The starting design is a 65-residue minibinder, three helices with a long run of aspartates between the second and third. Its target is a TetR family transcriptional regulator from Alphaproteobacteria, and at the outset it has no convincing way of sitting on that protein. All structures and effects of sequence changes here are inferred from computer predictions, not measured.

Target: MTTKAPPPPRQRKERKDNADRRRKQLIEATLRSVVENGLSRTTLATVANAAGLSQGVAVFYFKSKDMLLAAALEYQYSIYADTWRNAVAEAGAEPAERLAALIRADFSPVVCNREALAVWFSFWGEASFRPRYAESARDFDVQRGAALYELCRELLPNASETEARDVAFCIDSLTDGFWQKLYLTPESFSIEEGLRLTMAHLRMVFPAHKTTFAD

Starting binder: MITEEEVRAIMRKYGFKPDSIDEAIDMAFEVANDDDDDDDDDDDDDDAQRQVRALFAELRRAARR

Folding the sequences together gives this model.
């Protein structure tokens, strides 16, 4: 029986990586449960069972349902942020191409699907009663808002800061509105229509860049 | 300065079965090595949540010896 001092730095890193992997396993099970059972019927017990773990282990990793749900929301945000950030990074240097890539990412299958939308609208429906959800979203919202604002400043060099900020806010709000239509009325509104209408709006706001925002 | 045997013994004391210990052991080491930043839950912890909080406290105390 060998007793050791605190694990060597490499062993500690491996344990942290394994703990992070278990945490992610529970988070992913949580997102599935929100889709299948709704947010109100998602519990530490149902998530643990879906992950093949005991409730005690789930409580060990996430002290409460509220903390588990907030972590799941943060994970959802990270997938969303990675998707639009990667699209912008791959689009090259031109600001109109970067904005078009950001918008196309919002309508891509990775982030714009029935399951993802169900998660978003479940959490947004509870946001006013759960301050921890706002905390989970804060950095992601700031980063996306800044990215949109910077693109609008580059595309409207003669506009005031207030005008660029308003345009960026309206673009972000418009895509949220189309996500809502996709979620609430999927039989009468499509991803293709949402993308088409957003690009049509961008052609109106940025007429010098119409070819970049073509259908 | 806590060993895996000590962590497992503490977890058994709190009712974890062998399979659950294996699944949670890496997190238990992270808790033991963390600064004592106990972000308490609101209000109405059930018995399981109170037991986990006590377990965390014991892991931290054992690591600091």

Each trial makes swaps in the parent, the best design so far.

The first trial is M1G/E23D, at the binder's N-terminus and in helix 2, where neither old residue has reliable contacts. Which binds more tightly, variant or parent?

Prediction: The variant, which becomes the parent. It settles into a pose where D23 salt-bridges target R22, packs against L53 and V57, and makes a backbone-mediated hydrogen bond with Y61. G1 has no steady contact, so the shorter acid is the likelier cause, though the swaps are not separated.

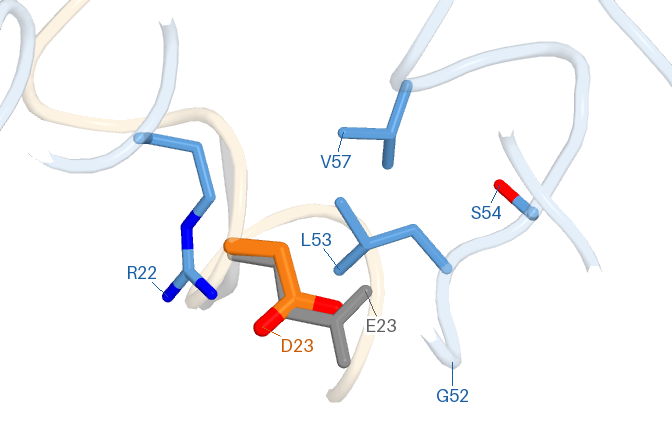
E23D near target R22, L53 and V57, with the old side chain gray, the new one orange and target residues blue. These views use one predicted model apiece and draw its polar contacts as dashes; the text goes by what most predictions agree on, which may be fewer bonds.

Binder A24, in helix 2, rests against target V57 and F60. Does A24F make the binder stickier?

Prediction: No, far less sticky. No reliable pose remains. The patch is hydrophobic, but a broad, rigid ring probably cannot fit here.

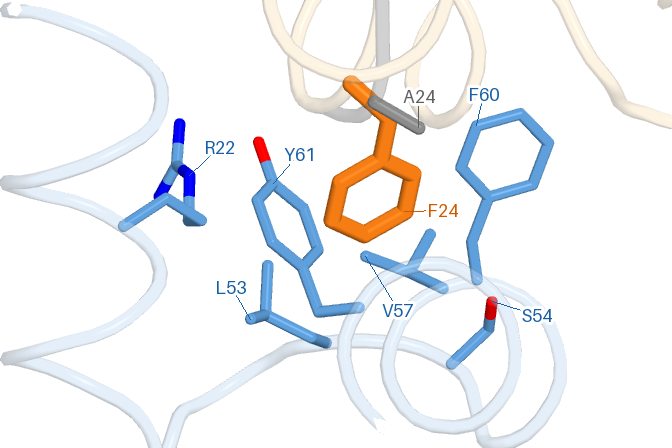
A24F overlaid on the parent's pose, near target V57, F60 and Y61.

Next is E4P/F16W/D26T/Q49L. Binder E4 salt-bridges target R15, and F16 lies against G56 and F60. D26 salt-bridges target R15, hydrogen-bonds to N18 and touches A19, while Q49 meets V59 and hydrogen-bonds to the K63 backbone. Is binding lower or higher afterward?

Prediction: Much lower, with no settled pose. Removing both acids that pair with target R15 is a plausible cause, but any of the four swaps could contribute.

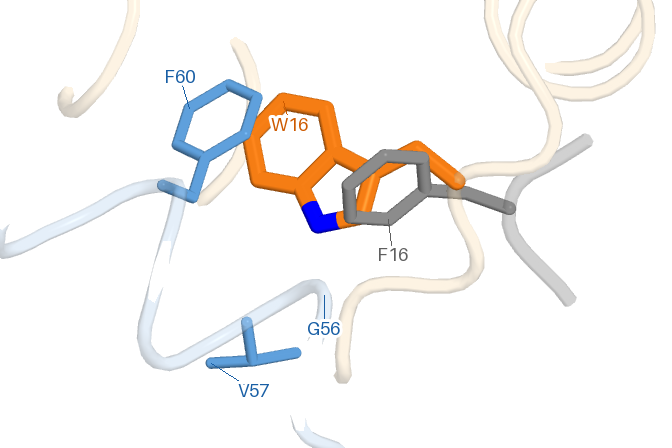
F16W overlaid on the parent's pose, near target G56, V57 and F60.

Binder M11 touches target F60, A24 touches V57 and F60, and E30 lies against K16; loop residue D39 has no steady partner. Does M11Y/A24L/E30M/D39T damage the interface?

Prediction: Yes, binding likely suffers badly, and the pose becomes uncertain. Tyrosine and branched leucine may crowd target F60, though the blame cannot be pinned down.

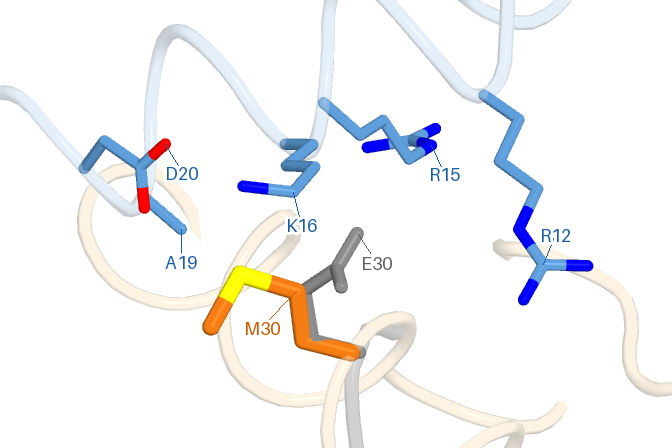
E30M overlaid on the parent's pose, near target R15, K16 and D20.

Binder S20, in helix 2, hydrogen-bonds to target S54, and L55, in helix 3, leans on target F60. Which binds more tightly, S20Y/L55W or the parent?

Prediction: The parent, by a wide margin. The variant finds no dependable pose. Both swaps put large rings at existing contacts, and tyrosine is unlikely to reproduce serine's short-range hydrogen bond.

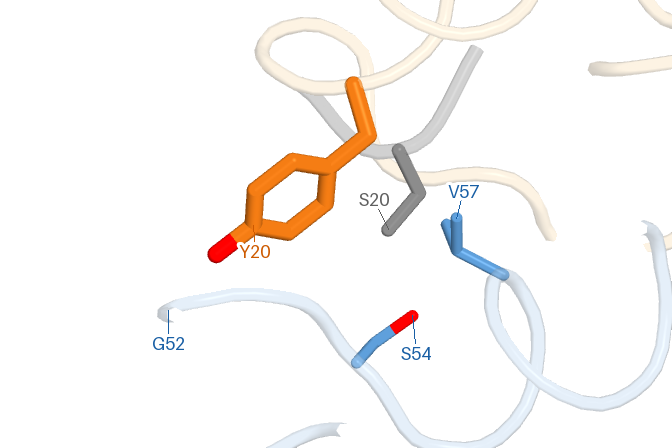
S20Y overlaid on the parent's pose, near target G52, S54 and V57.

Binder D23 pairs with target R22 and also meets L53, V57 and Y61, while loop residue D37 has no regular contact. Does D23N/D37F make the binder stickier?

Prediction: No, much less sticky, and the pose is lost. Asparagine keeps aspartate's size without its charge, which points to the salt bridge with target R22, although the new loop phenylalanine may also matter.

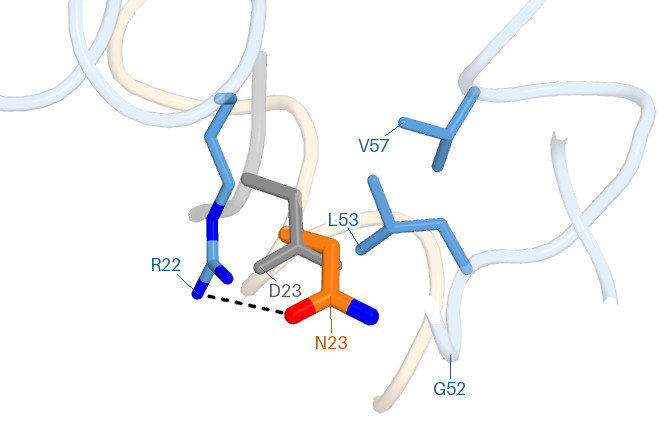
D23N near target R22, L53 and V57.

Binder F56, in helix 3, packs against target F60 and K63. Is binding lower or higher after F56R?

Prediction: Higher, and the swap is kept. R56 retains both contacts and adds a hydrogen bond to the backbone of target F60, which seems to outweigh the like charge of K63 nearby. Binder F16 now reaches target V57, and binder L59 touches target F60, while M11 lets go of it.

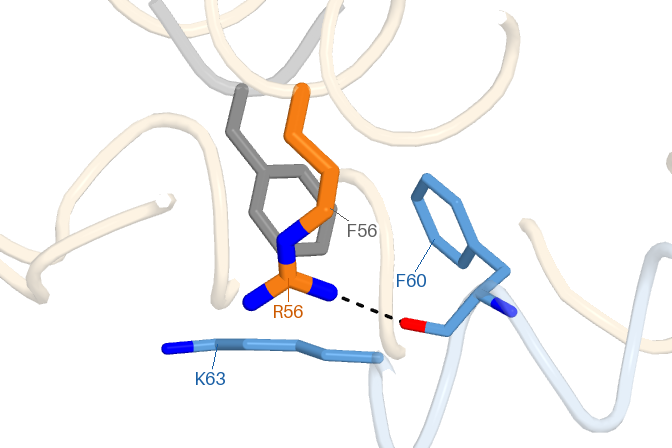
F56R beside target F60 and K63.

Binder M27, in helix 2, packs against target A19, F60 and Y61, and R56 holds target F60 beside K63. N33 and D47 have no steady partners. Does M27E/N33D/D47P/R56H damage the interface?

Prediction: Yes, severely, leaving no trustworthy pose. A charge beside the target's aromatic rings, a proline in helix 3 and the loss of arginine's reach are all possible causes.

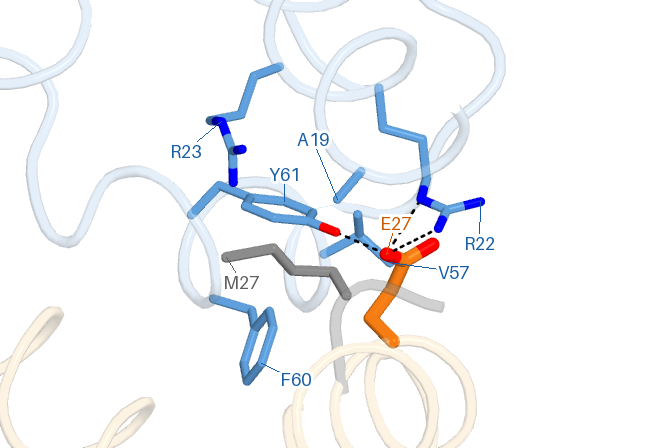
M27E near target A19, F60 and Y61.

In the binder's helix 2, D19 has no lasting contact, and A24 sits against target V57 and F60. Which binds more tightly, D19K/A24M or the parent?

Prediction: The variant, and both swaps carry forward. K19 hydrogen-bonds to the backbone of target G52, and M24 keeps alanine's partners. Flexible, unbranched methionine may fit where phenylalanine, and perhaps leucine, could not, though the credit cannot be divided between the swaps. Binder D37 now pairs with target K63, E30 comes near the like-charged target D20, and F16 leaves target V57.

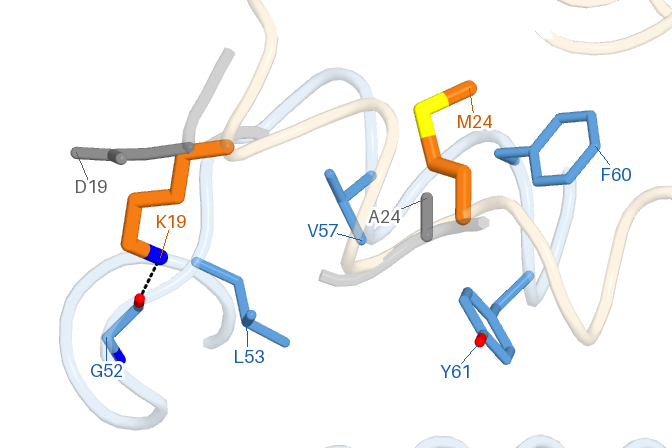
D19K/A24M near target G52, V57 and F60.

In this parent, D39 in the binder's acidic loop also touches and salt-bridges target K63. Does D39R make the binder stickier?

Prediction: No, about equally sticky, so the parent stays. R39 has no steady contact and binder D37 loses its bridge, but D38 takes over with target K63. The neighboring aspartates appear able to substitute for one another.

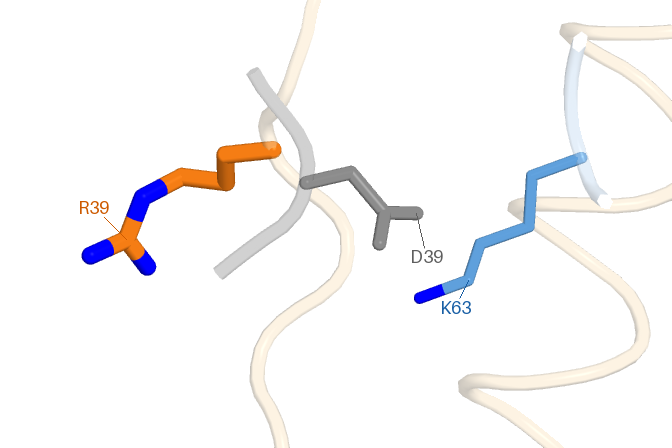
D39R near target K63.

In helix 2, binder I25 only grazes target R15, whereas D26 salt-bridges it, hydrogen-bonds to N18 and packs against both and A19. Is binding lower or higher after I25L/D26E?

Prediction: Much lower. L25 still grazes target R15, but E26 keeps only the packing against N18. Binder M27 also loses target A19, and E30 moves away from target D20. Since the charge is unchanged, the likely problem is one extra methylene pushing the carboxylate out of position.

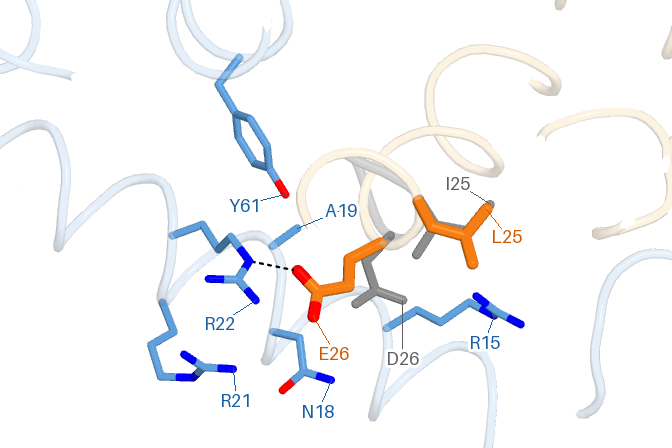
I25L/D26E near target R15, N18 and A19.

Binder M27 lies by target A19, F60 and Y61, and L55 touches target F60. Does M27K/L55A damage the interface?

Prediction: Yes, binding likely suffers greatly, with no clear pose. Lysine brings a charge to a largely nonpolar spot near the target's arginines, and alanine shortens a contact with F60. Either could be responsible.

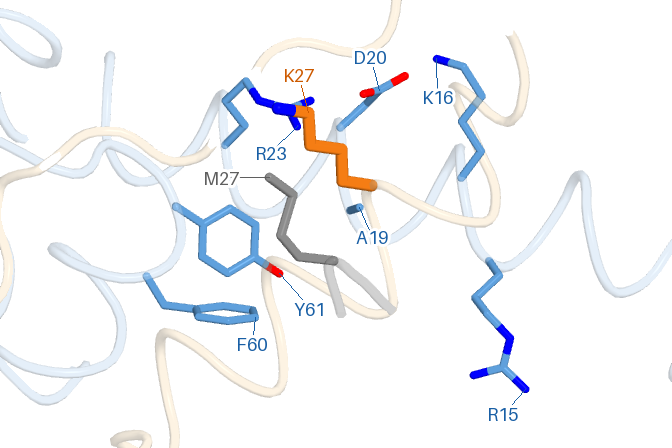
M27K overlaid on the parent's pose, near target A19, R23, F60 and Y61.

Binder V31, V52 and L59 all press on target F60, with V52 also touching V59, while I25 brushes target R15. Which binds more tightly, I25E/V31Y/V52F/L59W or the parent?

Prediction: The parent, by far. The variant cannot be placed with confidence. Three new aromatic side chains around one target ring probably overfill the space, though none is tested alone.

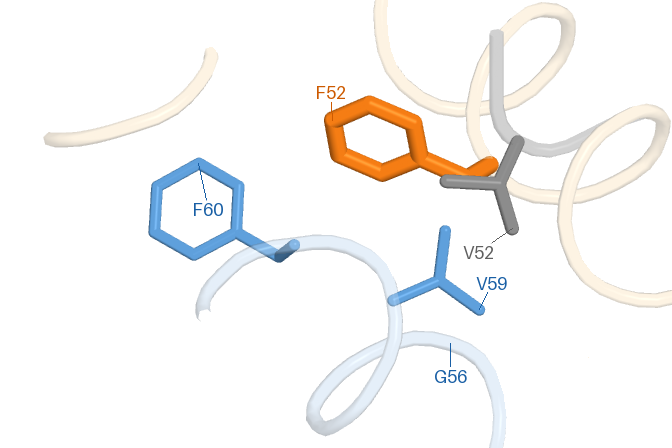
V52F near target G56, V59 and F60.

Binder D26 engages target R15, N18 and A19, and E30 salt-bridges target R23 while lying near D20. Does D26Q/E30R make the binder stickier?

Prediction: No, far less sticky, and no firm pose emerges. Arginine might have suited target D20, but together the swaps remove two acids facing an arginine-rich helix, which likely costs more.

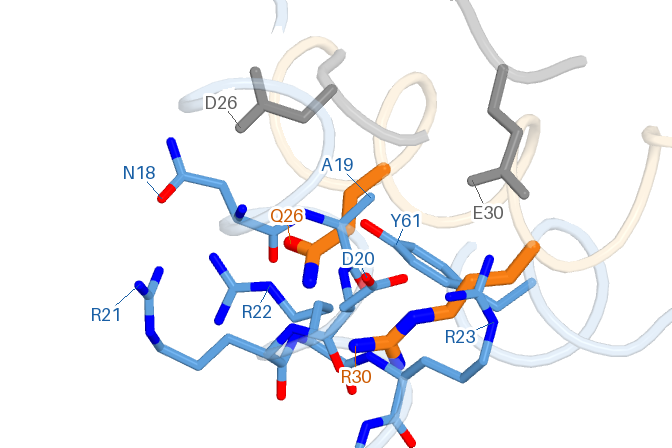
D26Q/E30R overlaid on the parent's pose, near target N18, D20 and R23.

In the binder's loop, D37 salt-bridges target K63 and D40 has no steady partner. Is binding lower or higher after D37E/D40N?

Prediction: Neither; it is essentially the same, and the parent stays. Neither new residue makes a lasting contact, and binder D38 again picks up target K63, suggesting that it matters little which aspartate does so.

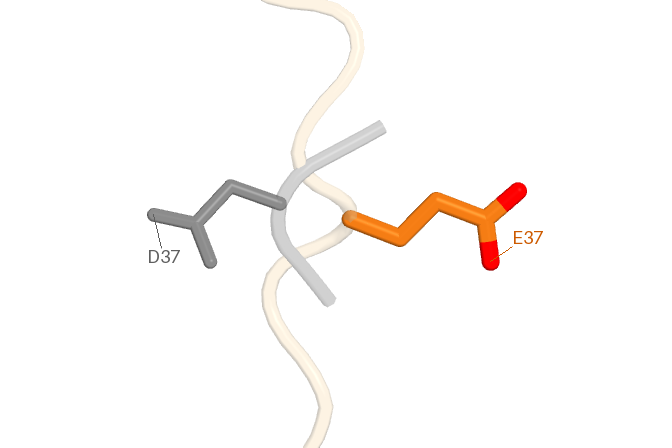
D37E with the old binder laid onto the new pose, and no target residue close enough to draw.

Binder M27 packs by target A19, F60 and Y61, and A48, in helix 3, just reaches target V59. D40 and R65 have no regular contacts. Does M27G/D40I/A48L/R65Q damage the interface?

Prediction: No, it likely benefits binding, and all four swaps are kept. L48 packs against target Q55, G56 and V59. G27 gives up methionine's packing, but its backbone hydrogen-bonds to target Y61. I40 and Q65 have no steady partners. Binder G1 gains a backbone hydrogen bond with target K4, while A28 loses target F60 and R56 loses target K63. Leucine's added packing is a plausible source of the gain, though it is not isolated. Position 27 apparently can do without a side chain, so the earlier trouble there, if it contributed, may have been charge.

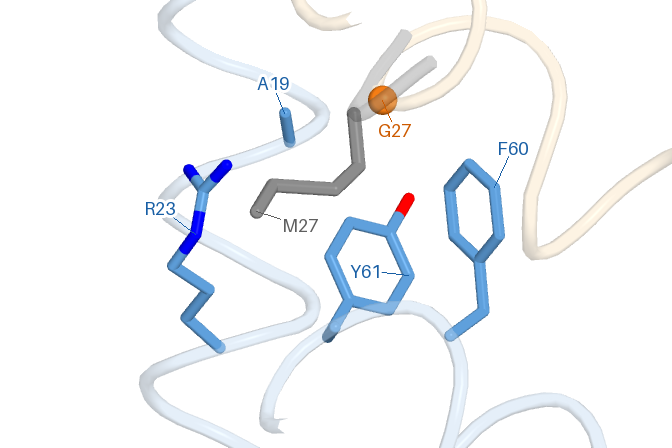
M27G near target A19, R23, F60 and Y61.

This variant is the best design overall, with a confidently modelled interface and far better predicted binding than the start.

Final binder: GITEEEVRAIMRKYGFKPKSIDDMIDGAFEVANDDDDDDIDDDDDDDLQRQVRALRAELRRAARQ

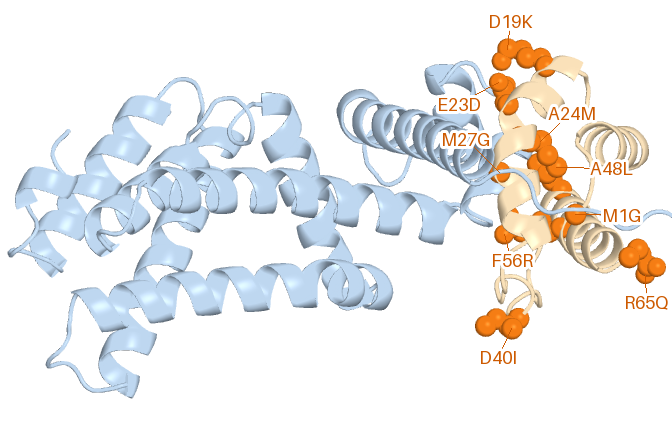
The final complex, target pale blue and binder pale orange, with side chains that differ from the start as orange spheres.

The predictions favor a binder that serves two neighboring surfaces. The target's basic helix wants acids: binder D23 for R22, D26 and E4 for R15, and E30 for R23. Length seems to matter along with charge, with aspartate preferred at 23 and 26.

The hydrophobic patch of target V57, V59 and F60 favors modest or flexible nonpolar side chains, here binder M24, V31, L48, V52, L55 and L59, with glycine accepted at 27. Hydrogen bonds line its edge: binder K19 to the backbone of target G52, S20 to S54, Q49 to the K63 backbone, and R56 to the F60 backbone.

The predictions argue against new aromatic rings around target F60, removing or lengthening the acids at 23 and 26, and probably a charge at 27, although most of that evidence comes from combined swaps. Small changes in the acidic loop make little predicted difference while another aspartate can still reach target K63.